Scientist: The binder, an antibody Fv, covers a surface of helices and loops on a DUF771 domain-containing protein from Bacilli, where aromatic side chains lie among charged ones.

The target is: MQRFAIEVQVPIPEDKVLLSRADFEELKGKELSGVYWSMKDLEARTNKKSEWIKENILYPSEFKGILDVENGGFVYYPKVKGEKWVFHAQKMADFLDEYFHQIFNN

The starting binder, our first reference, is: VH: EVQLQQSGPELVRPGASMKISCKASGYSSSYKLLNWVKQSHGKNLEWIGLIVAFLGVISYNQKFKGKATLTVDKSSSTAYMELLSLTSEDSAVYYCARIDFLVKKKLFYYYWGQGTTLTVSS VL: QAVVTQESALTTSPGETVTLTCRSSTGAVTDDYHANWVQEKPDHLFTGLIGGTSNRTPGVPARFSGSLIGDKAALTITGAQTEDEAIYFCALHHEVFLVFGGGTKLTVL

Structure prediction before any mutation:
């Protein structure tokens, strides 16, 4: 029984790029420009549950003062039952990096 | 020890603009909450606004929108307040004030600059 | 617009205990207002004394203490000294908005 290996050229459209799945997921995870996070996204990013995030980050009045969009911040605080949290992903990431000490100081 | 060093006193003409600088000196140069305050003749204190440099958060007292512009030069860690279209009503002492806080310990420390006297004269 | 009210003037003597108060037009002063107290000495010399209601700034003498008393913030000077003669401002946070009282002139005879 004979077998042949055939190499086929598949053109890549000019507006497309080939990436490995691992590279694509890495780039996607690092790009935060124009991205909004949900509470689930923030849980994944911090490895903390929503209750902990609310009590230690979102509800402390000193953080709320700078986070709340009503004060010029970048977090939408739900006002009515059923509304969802919305976070500006890049600014929230910058906040978590800069305020780690203030969040976790015993 | 935290010290806030402001630029020196200014004498300016009506209609001009001017910038006041505020720079932390001493031990720490890290990220801070910075307030700006006006002390009018007769000792009244008014909050002008707040800047949080590394987050791009700026909040103004509505009374000072269009009058004051807050910025930070991150490379030099120097904050600025620009006052526009100056009139005699803008003659005052201006302060920068830094807040350091630890949320879980509920610690708040306020550090004040030495003040910058602005005189607007015709 | 919130209004923060302080006594306009108080007189005490060296060694006495004096309490300055800070009231808000919006209701009782709570810890969320992070009441702070600033001392002004002649020629616009400002020194932060208390922040977060009761936290003494490092280097401030122990005779200065902050608290909530009833519906007001309070600054207590236990054993006043002649050098404590100054104007004392209270400020309250309404989130980011900082509202100052009119100041209390403390005279120490």
């Amino acid at each position: 029984m004979q077998r042949f290996a055939i190499e086929v050229q598949v053109p890549i459209p000019e507006d497309k790029v080939l990436l490995s799945r691992a590279d694509f997921e890495e780039l996607k995870g690092k790009e935060l420009s124009g991205v909004y996070w949900s509470m689930k996204d923030l849980e994944a990013r911090t490895n903390k549950k929503s209750e902990w995030i609310k009590e230690n980050i979102l509800y402390p009045s000193e953080f709320k003062g700078i986070l709340d969009v009503e004060n010029g911040g970048f977090v939408y605080y739900p006002k009515v039952k059923g509304e969802k949290w919305v976070f500006h992903a890049q600014k929230m990431a910058d906040f978590l990096d800069e305020y780690f000490h203030q969040i976790f100081n015993n | 020890e935290v010290q806030l060093q402001q630029s020196g006193p200014e004498l300016v003409r009506p209609g001009a603009s001017m910038k006041i600088s505020c720079k932390a000196s001493g031990y720490s140069s890290s990220y801070k909450l910075l307030n700006w305050v006006k002390q009018s003749h007769g000792k009244n204190l008014e909050w002008i606004g707040l800047i949080v440099a590394f987050l791009g958060v700026i909040s103004y007292n509505q009374k000072f929108k269009g009058k004051a512009t807050l910025t930070v030069d991150k490379s030099s860690s120097t904050a600025y307040m620009e006052l526009l279209s100056l009139t005699s009503e803008d003659s005052a002492v201006y302060y920068c004030a830094r807040i350091d806080f630890l949320v879980k310990k509920k610690l708040f420390y306020y550090y004040w600059g030495q003040g910058t006297t602005l005189t607007v004269s015709s | 617009q919130a209004v923060v009210t302080q006594e306009s003037a108080l007189t005490t003597s060296p060694g006495e205990t004096v309490t300055l108060t800070c009231r808000s037009s919006t209701g009782a002063v709570t810890d969320d207002y992070h009441a702070n107290w600033v001392q002004e000495k002649p020629d616009h010399l400002f020194t932060g004394l208390i922040g977060g209601t009761s936290n003494r700034t490092p280097g401030v003498p122990a005779r200065f203490s902050g608290s909530l008393i009833g519906d007001k913030a309070a600054l207590t000077i236990t054993g006043a000294q002649t050098e404590d003669e100054a104007i004392y401002f209270c400020a309250l946070h309404h989130e980011v908005f900082l509202v100052f009282g009119g100041g209390t002139k403390l005279t120490v005879l």

Colleague: All structures and outcomes here come from computational prediction rather than measurement. Numbering runs sequentially along each chain; I label binder residues VH or VL, and the rest are the target's.

Scientist: In the first round, how would VH S59Q + VL E95G change the interaction?

Colleague: It would weaken it, by prediction. In the reference, VH Ser59 and VL Glu95 hydrogen-bond to Asn71, and the glutamate forms a salt bridge with Lys64. Glycine cannot supply those side-chain bonds, but the variant has no reliable placement, and either replacement could be responsible.

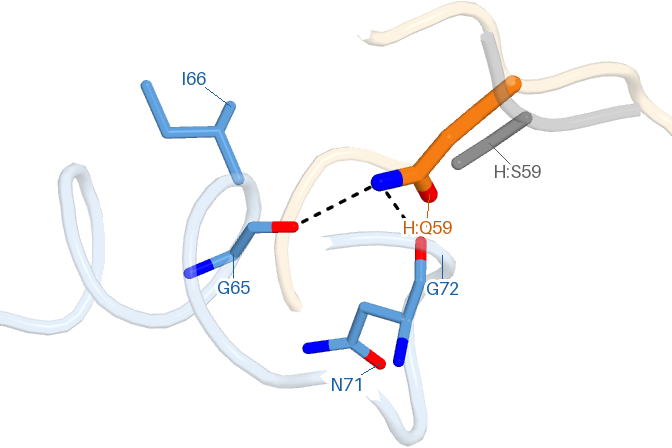
VH S59Q, with the old side chain gray, the new one orange, and target residues including Ile66 and Asn71 blue. Throughout, dashed lines are the polar contacts of just the one model drawn; only those that persist from model to model count as bonds in the text.

Scientist: Would VH F54N + K104Q leave binding unaffected?

Colleague: No, predicted binding drops. VH Phe54 rests against Glu98, and VH Lys104 hydrogen-bonds to Asn56. Losing the ring or the charge may matter, though the new contacts are uncertain.

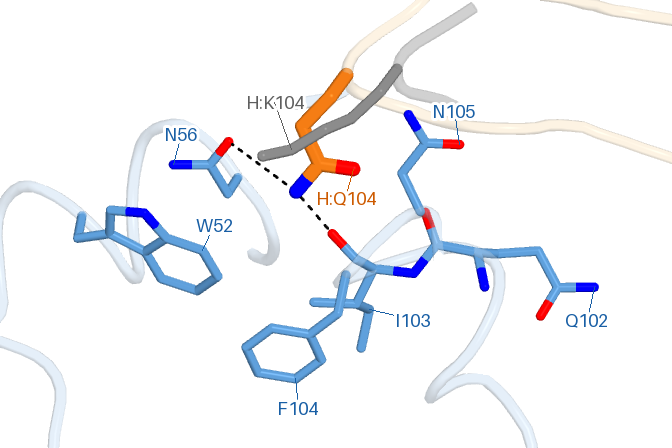
VH K104Q near target Asn56, Gln102 and Asn105.

Scientist: Does VH L55G + S59P + V103F + VL E95Y help or hurt?

Colleague: It hurts badly in the model, leaving no trustworthy arrangement. VH Leu55 normally meets Phe74, Asp94 and Phe95, while VH Val103 meets Pro60, Glu62 and Phe63. Both patches change, along with the side chains bonding to Asn71, so no single cause emerges.

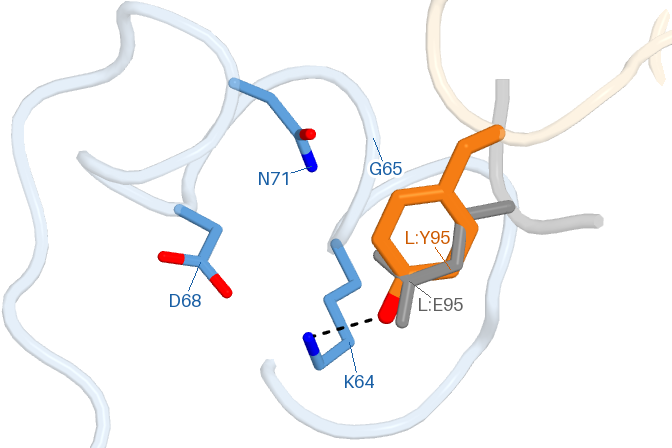
VL E95Y beside target Lys64, Asp68 and Asn71.

Scientist: Does the VH L102I variant bind more tightly than the reference?

Colleague: Yes, it is predicted to, and it becomes the reference. In CDR-H3, VH Leu102 touches Gln102, whereas isoleucine has no lasting contact. However, VH Lys32 gains a salt bridge with Glu98, so branching nearer the backbone may help indirectly by shifting the loops.

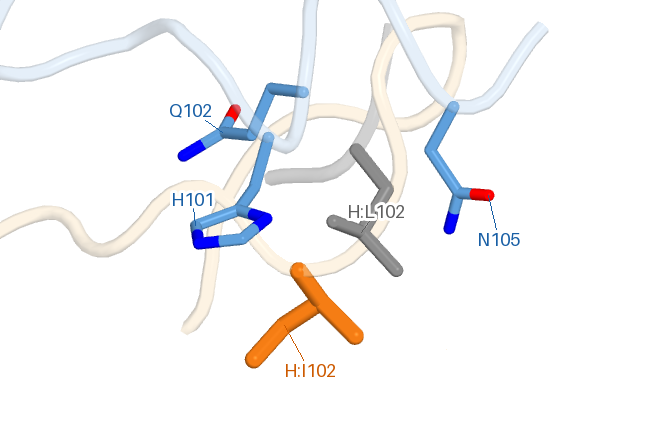
VH L102I with target His101, Gln102 and Asn105.

Scientist: What happens with VH F54R + V57I + F101H + L107R?

Colleague: Computed binding gets much weaker. VH Phe54 and VH Phe101 both lean on Tyr99, VH Val57 covers Gly73 and Phe74, and VH Leu107 has no regular partner. Making the aromatic positions more polar may spoil their packing, but the variant cannot be placed confidently.

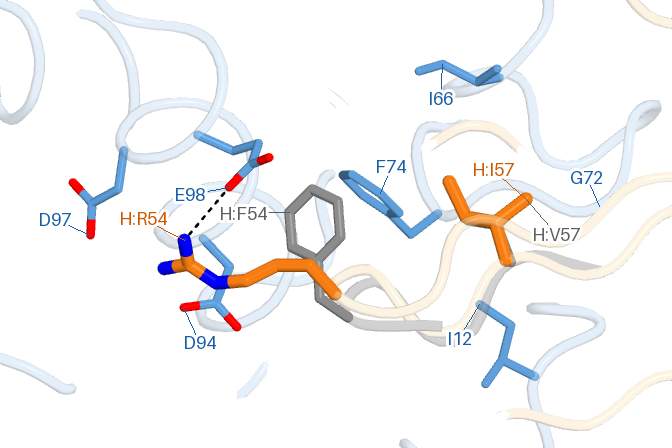
VH F54R + V57I among target residues including Phe74, Asp94 and Glu98.

Scientist: How would VH S30T + Y31N change the interaction?

Colleague: It is expected to strengthen it, and both replacements join the reference. Neither CDR-H1 position holds a steady contact beforehand; afterward, VH Asn31 just grazes Glu98 and Tyr99. Elsewhere, VH Val103 gains packing against Tyr99 and VL His34 against Glu62, suggesting an indirect benefit.

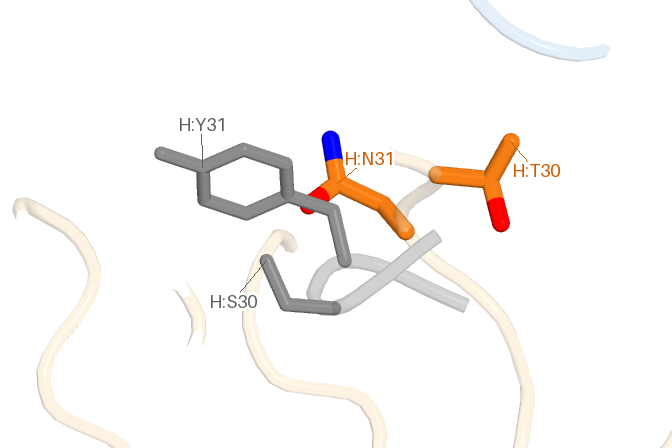
VH S30T + Y31N, with no target residue close enough to draw.

Scientist: Is binding unaffected by VH F54M + S59G + K104G + F108W?

Colleague: No, modelled binding falls sharply. The round removes the VH Phe54 ring from Asp94, Glu98 and Tyr99, and the hydroxyl bonding to Asn71's backbone. It also drops a lysine that brushes Gln102 and enlarges the ring against Glu62. Without a dependable structure, I cannot say which matters.

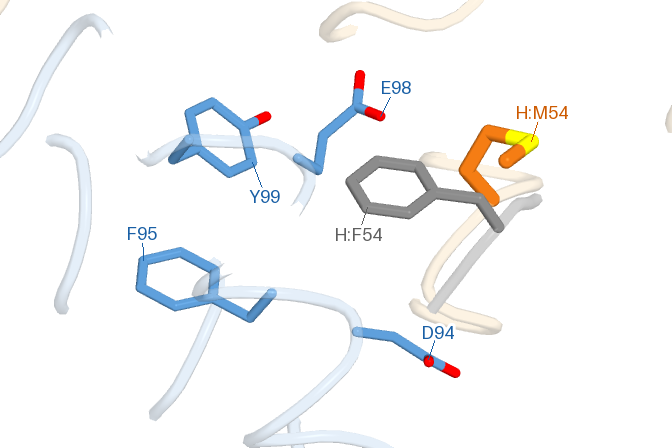
VH F54M with target Asp94, Phe95, Glu98 and Tyr99.

Scientist: Does VH I99L help or hurt?

Colleague: It hurts predicted binding, although neither side chain consistently reaches the target. VH Val103 shifts from Tyr99 to Pro60 and Glu62, VH Phe54 leaves Asp94, and VL Asp32 loses a backbone hydrogen bond to Ser61. Perhaps the isoleucine supports the shape of CDR-H3.

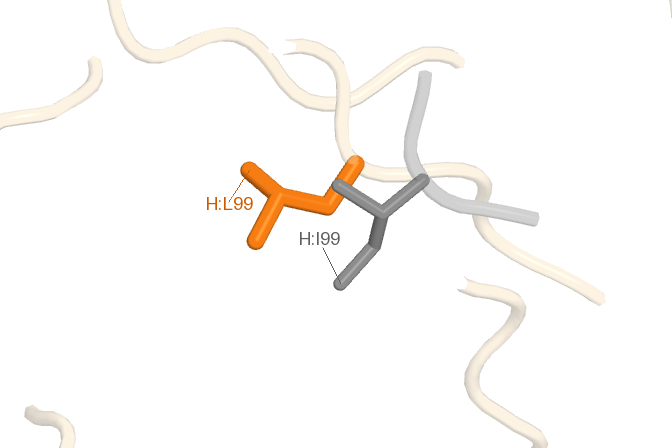
VH I99L, with no target residue within drawing range.

Scientist: Does VH K104L give tighter binding?

Colleague: No, binding is computed to be weaker. Lysine only skims Gln102, while leucine settles against Phe100 and Ile103. That hydrophobic pairing looks reasonable, so the contacts don't explain the loss.

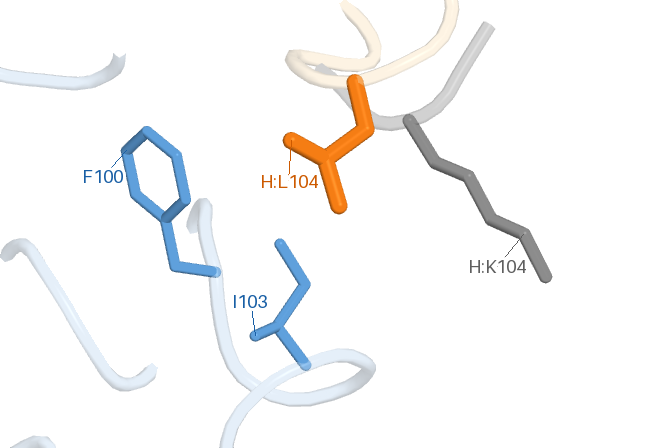
VH K104L by target Phe100 and Ile103, with the old binder laid onto the new pose.

Scientist: What happens if we go with VH L55G alone?

Colleague: Predicted binding gets far weaker, with no reliable placement. This CDR-H2 leucine sits against Phe74, Asp94 and Phe95. Glycine has no side chain, so it probably leaves those hydrophobic rings uncovered.

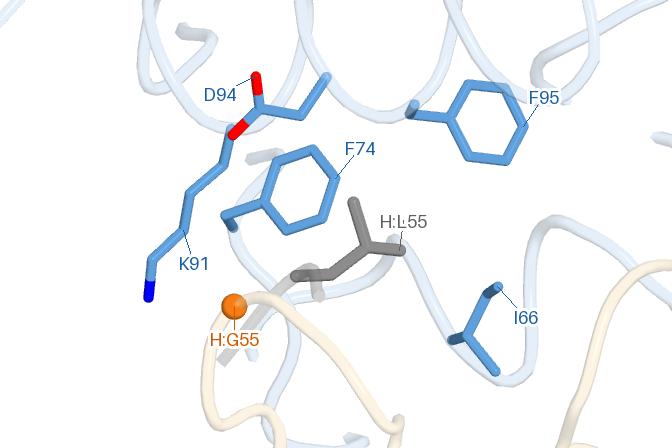
VH L55G laid onto the earlier design's pose, near target Phe74, Asp94 and Phe95.

Scientist: How would VH L107T + F108R affect the interaction?

Colleague: The prediction is that it likely wouldn't change, so the reference stays. VH position 107 has no steady contact either way, and arginine merely brushes Glu62 where phenylalanine packs. VH Asn31 engages Glu98 and Tyr99 more closely, possibly offsetting losses elsewhere, including packing at Lys64.

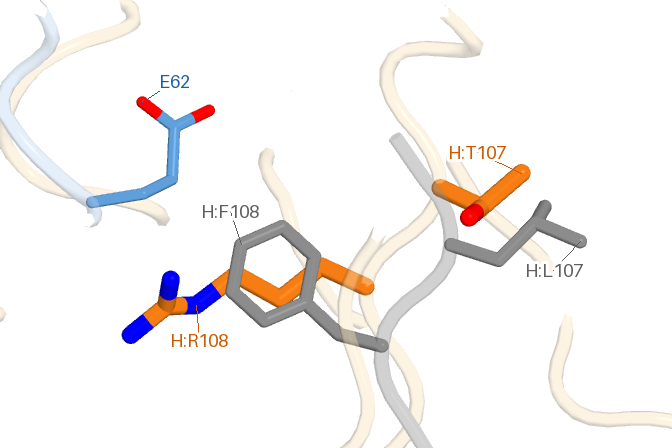
VH L107T + F108R with target Glu62.

Scientist: Would VH L55F leave binding as it is?

Colleague: No, it drops steeply in the model. Phenylalanine keeps leucine's partners and adds Ile66, Glu98, Tyr99 and a backbone hydrogen bond to Lys91. But VH Phe54 loses Asp94, VH Phe101 loses Phe63, and VH Val103 loses Tyr99. Together with glycine's result, this suggests a site sized for leucine.

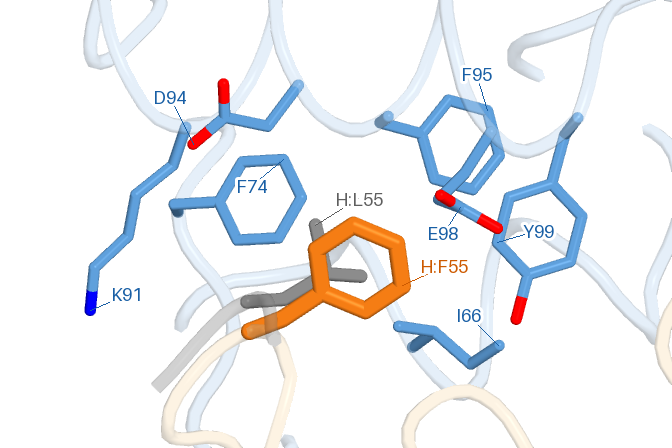
VH L55F amid target residues including Ile66, Phe74, Lys91 and Phe95.

Scientist: Does VL E95M help or hurt?

Colleague: It hurts, as modelled. Methionine lies along Ser61, Lys64 and Gly65 but gives up the Lys64 salt bridge and Asn71 hydrogen bond. For this CDR-L3 glutamate, those bonds seem to outweigh any repulsion from nearby Asp68.

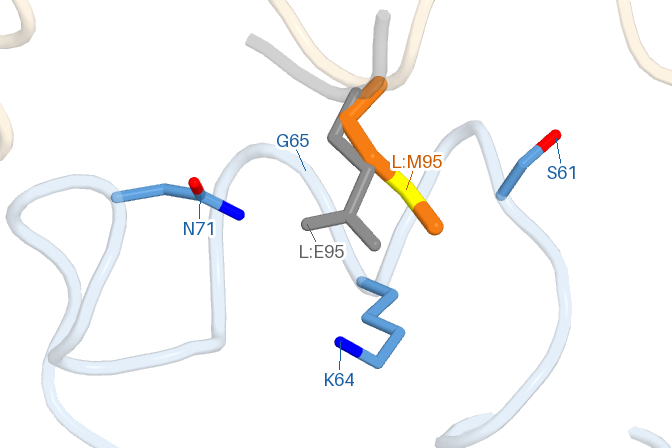
VL E95M beside target Ser61, Lys64, Gly65 and Asn71.

Scientist: Does the VH F108Y variant bind more tightly?

Colleague: No, its predicted binding is much weaker. Tyrosine keeps the packing against Glu62 and adds a hydrogen bond, but VL His34 loses its contact there and VH Val103 moves off Tyr99. The hydroxyl may rearrange its neighbours, though that hardly accounts for so large a drop.

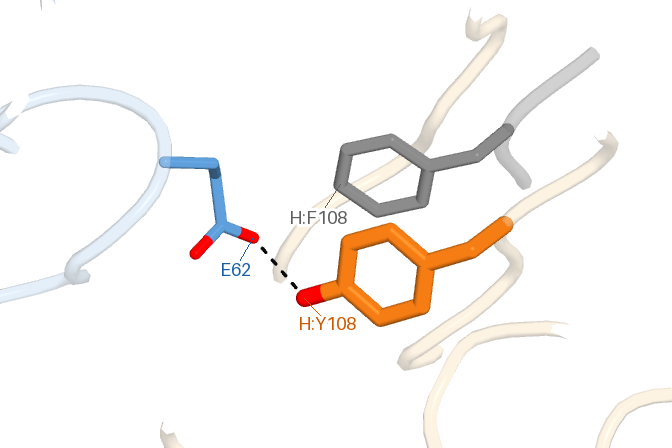
VH F108Y next to target Glu62.

Scientist: What happens to binding with VH F54L?

Colleague: It is expected to weaken greatly. Phenylalanine spans Asp94, Glu98 and Tyr99, whereas leucine reaches only Glu98. A broad, flat ring probably covers this helical surface better.

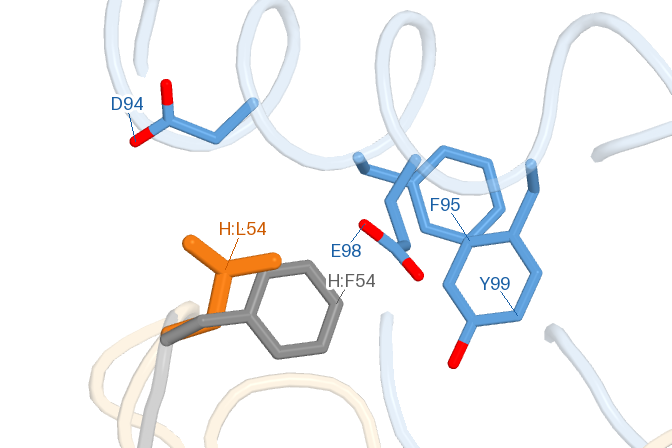
VH F54L facing target Asp94, Phe95, Glu98 and Tyr99.

Scientist: How would VH I102N + F108R + VL H93Q + H94K change the interaction?

Colleague: It would strengthen it, by prediction, making this the reference. From positions previously lacking steady contacts, VH Asn102 meets Gln102 and VL Lys94 makes a backbone hydrogen bond to Ser61. VH Arg108 only grazes Glu62, and VL position 93 still has no partner. VH Val52 and VH Phe101 gain packing against Ile66, the latter adding a backbone bond to Gln102. No replacement can take sole credit.

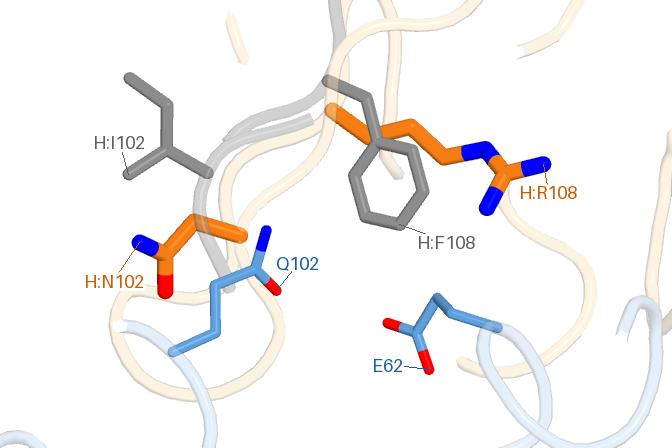
VH I102N + F108R with target Glu62 and Gln102.

Scientist: Which design comes out best overall?

Colleague: That one, carrying VH S30T + Y31N + L102N + F108R and VL H93Q + H94K. Its predicted binding is far better than the start's, with moderate confidence in the interface.

Its sequence is: VH: EVQLQQSGPELVRPGASMKISCKASGYSSTNKLLNWVKQSHGKNLEWIGLIVAFLGVISYNQKFKGKATLTVDKSSSTAYMELLSLTSEDSAVYYCARIDFNVKKKLRYYYWGQGTTLTVSS VL: QAVVTQESALTTSPGETVTLTCRSSTGAVTDDYHANWVQEKPDHLFTGLIGGTSNRTPGVPARFSGSLIGDKAALTITGAQTEDEAIYFCALQKEVFLVFGGGTKLTVL

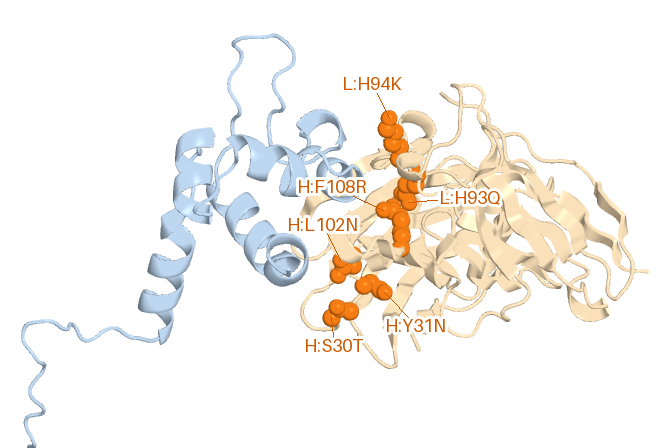
The final complex, with the target pale blue, the binder pale orange and side chains differing from the start as orange spheres.

Scientist: So what does this target want from a binder?

Colleague: The predictions favor leucine at VH 55 against Phe74 and Phe95, phenylalanine at VH 54 across Glu98 and Tyr99, and glutamate at VL 95 for Lys64 and Asn71. Less directly supported are VH Phe101 and VH Val103 covering Phe63, VH Lys32 pairing with Glu98, and VL hydrogen bonds to Ser61.

They disfavor glycine or phenylalanine at VH 55, leucine at VH 54, 99 or 104, methionine at VL 95, and tyrosine at VH 108, where arginine is tolerated in combination. The computed gains come from keeping the central side chains while varying the loop positions around them.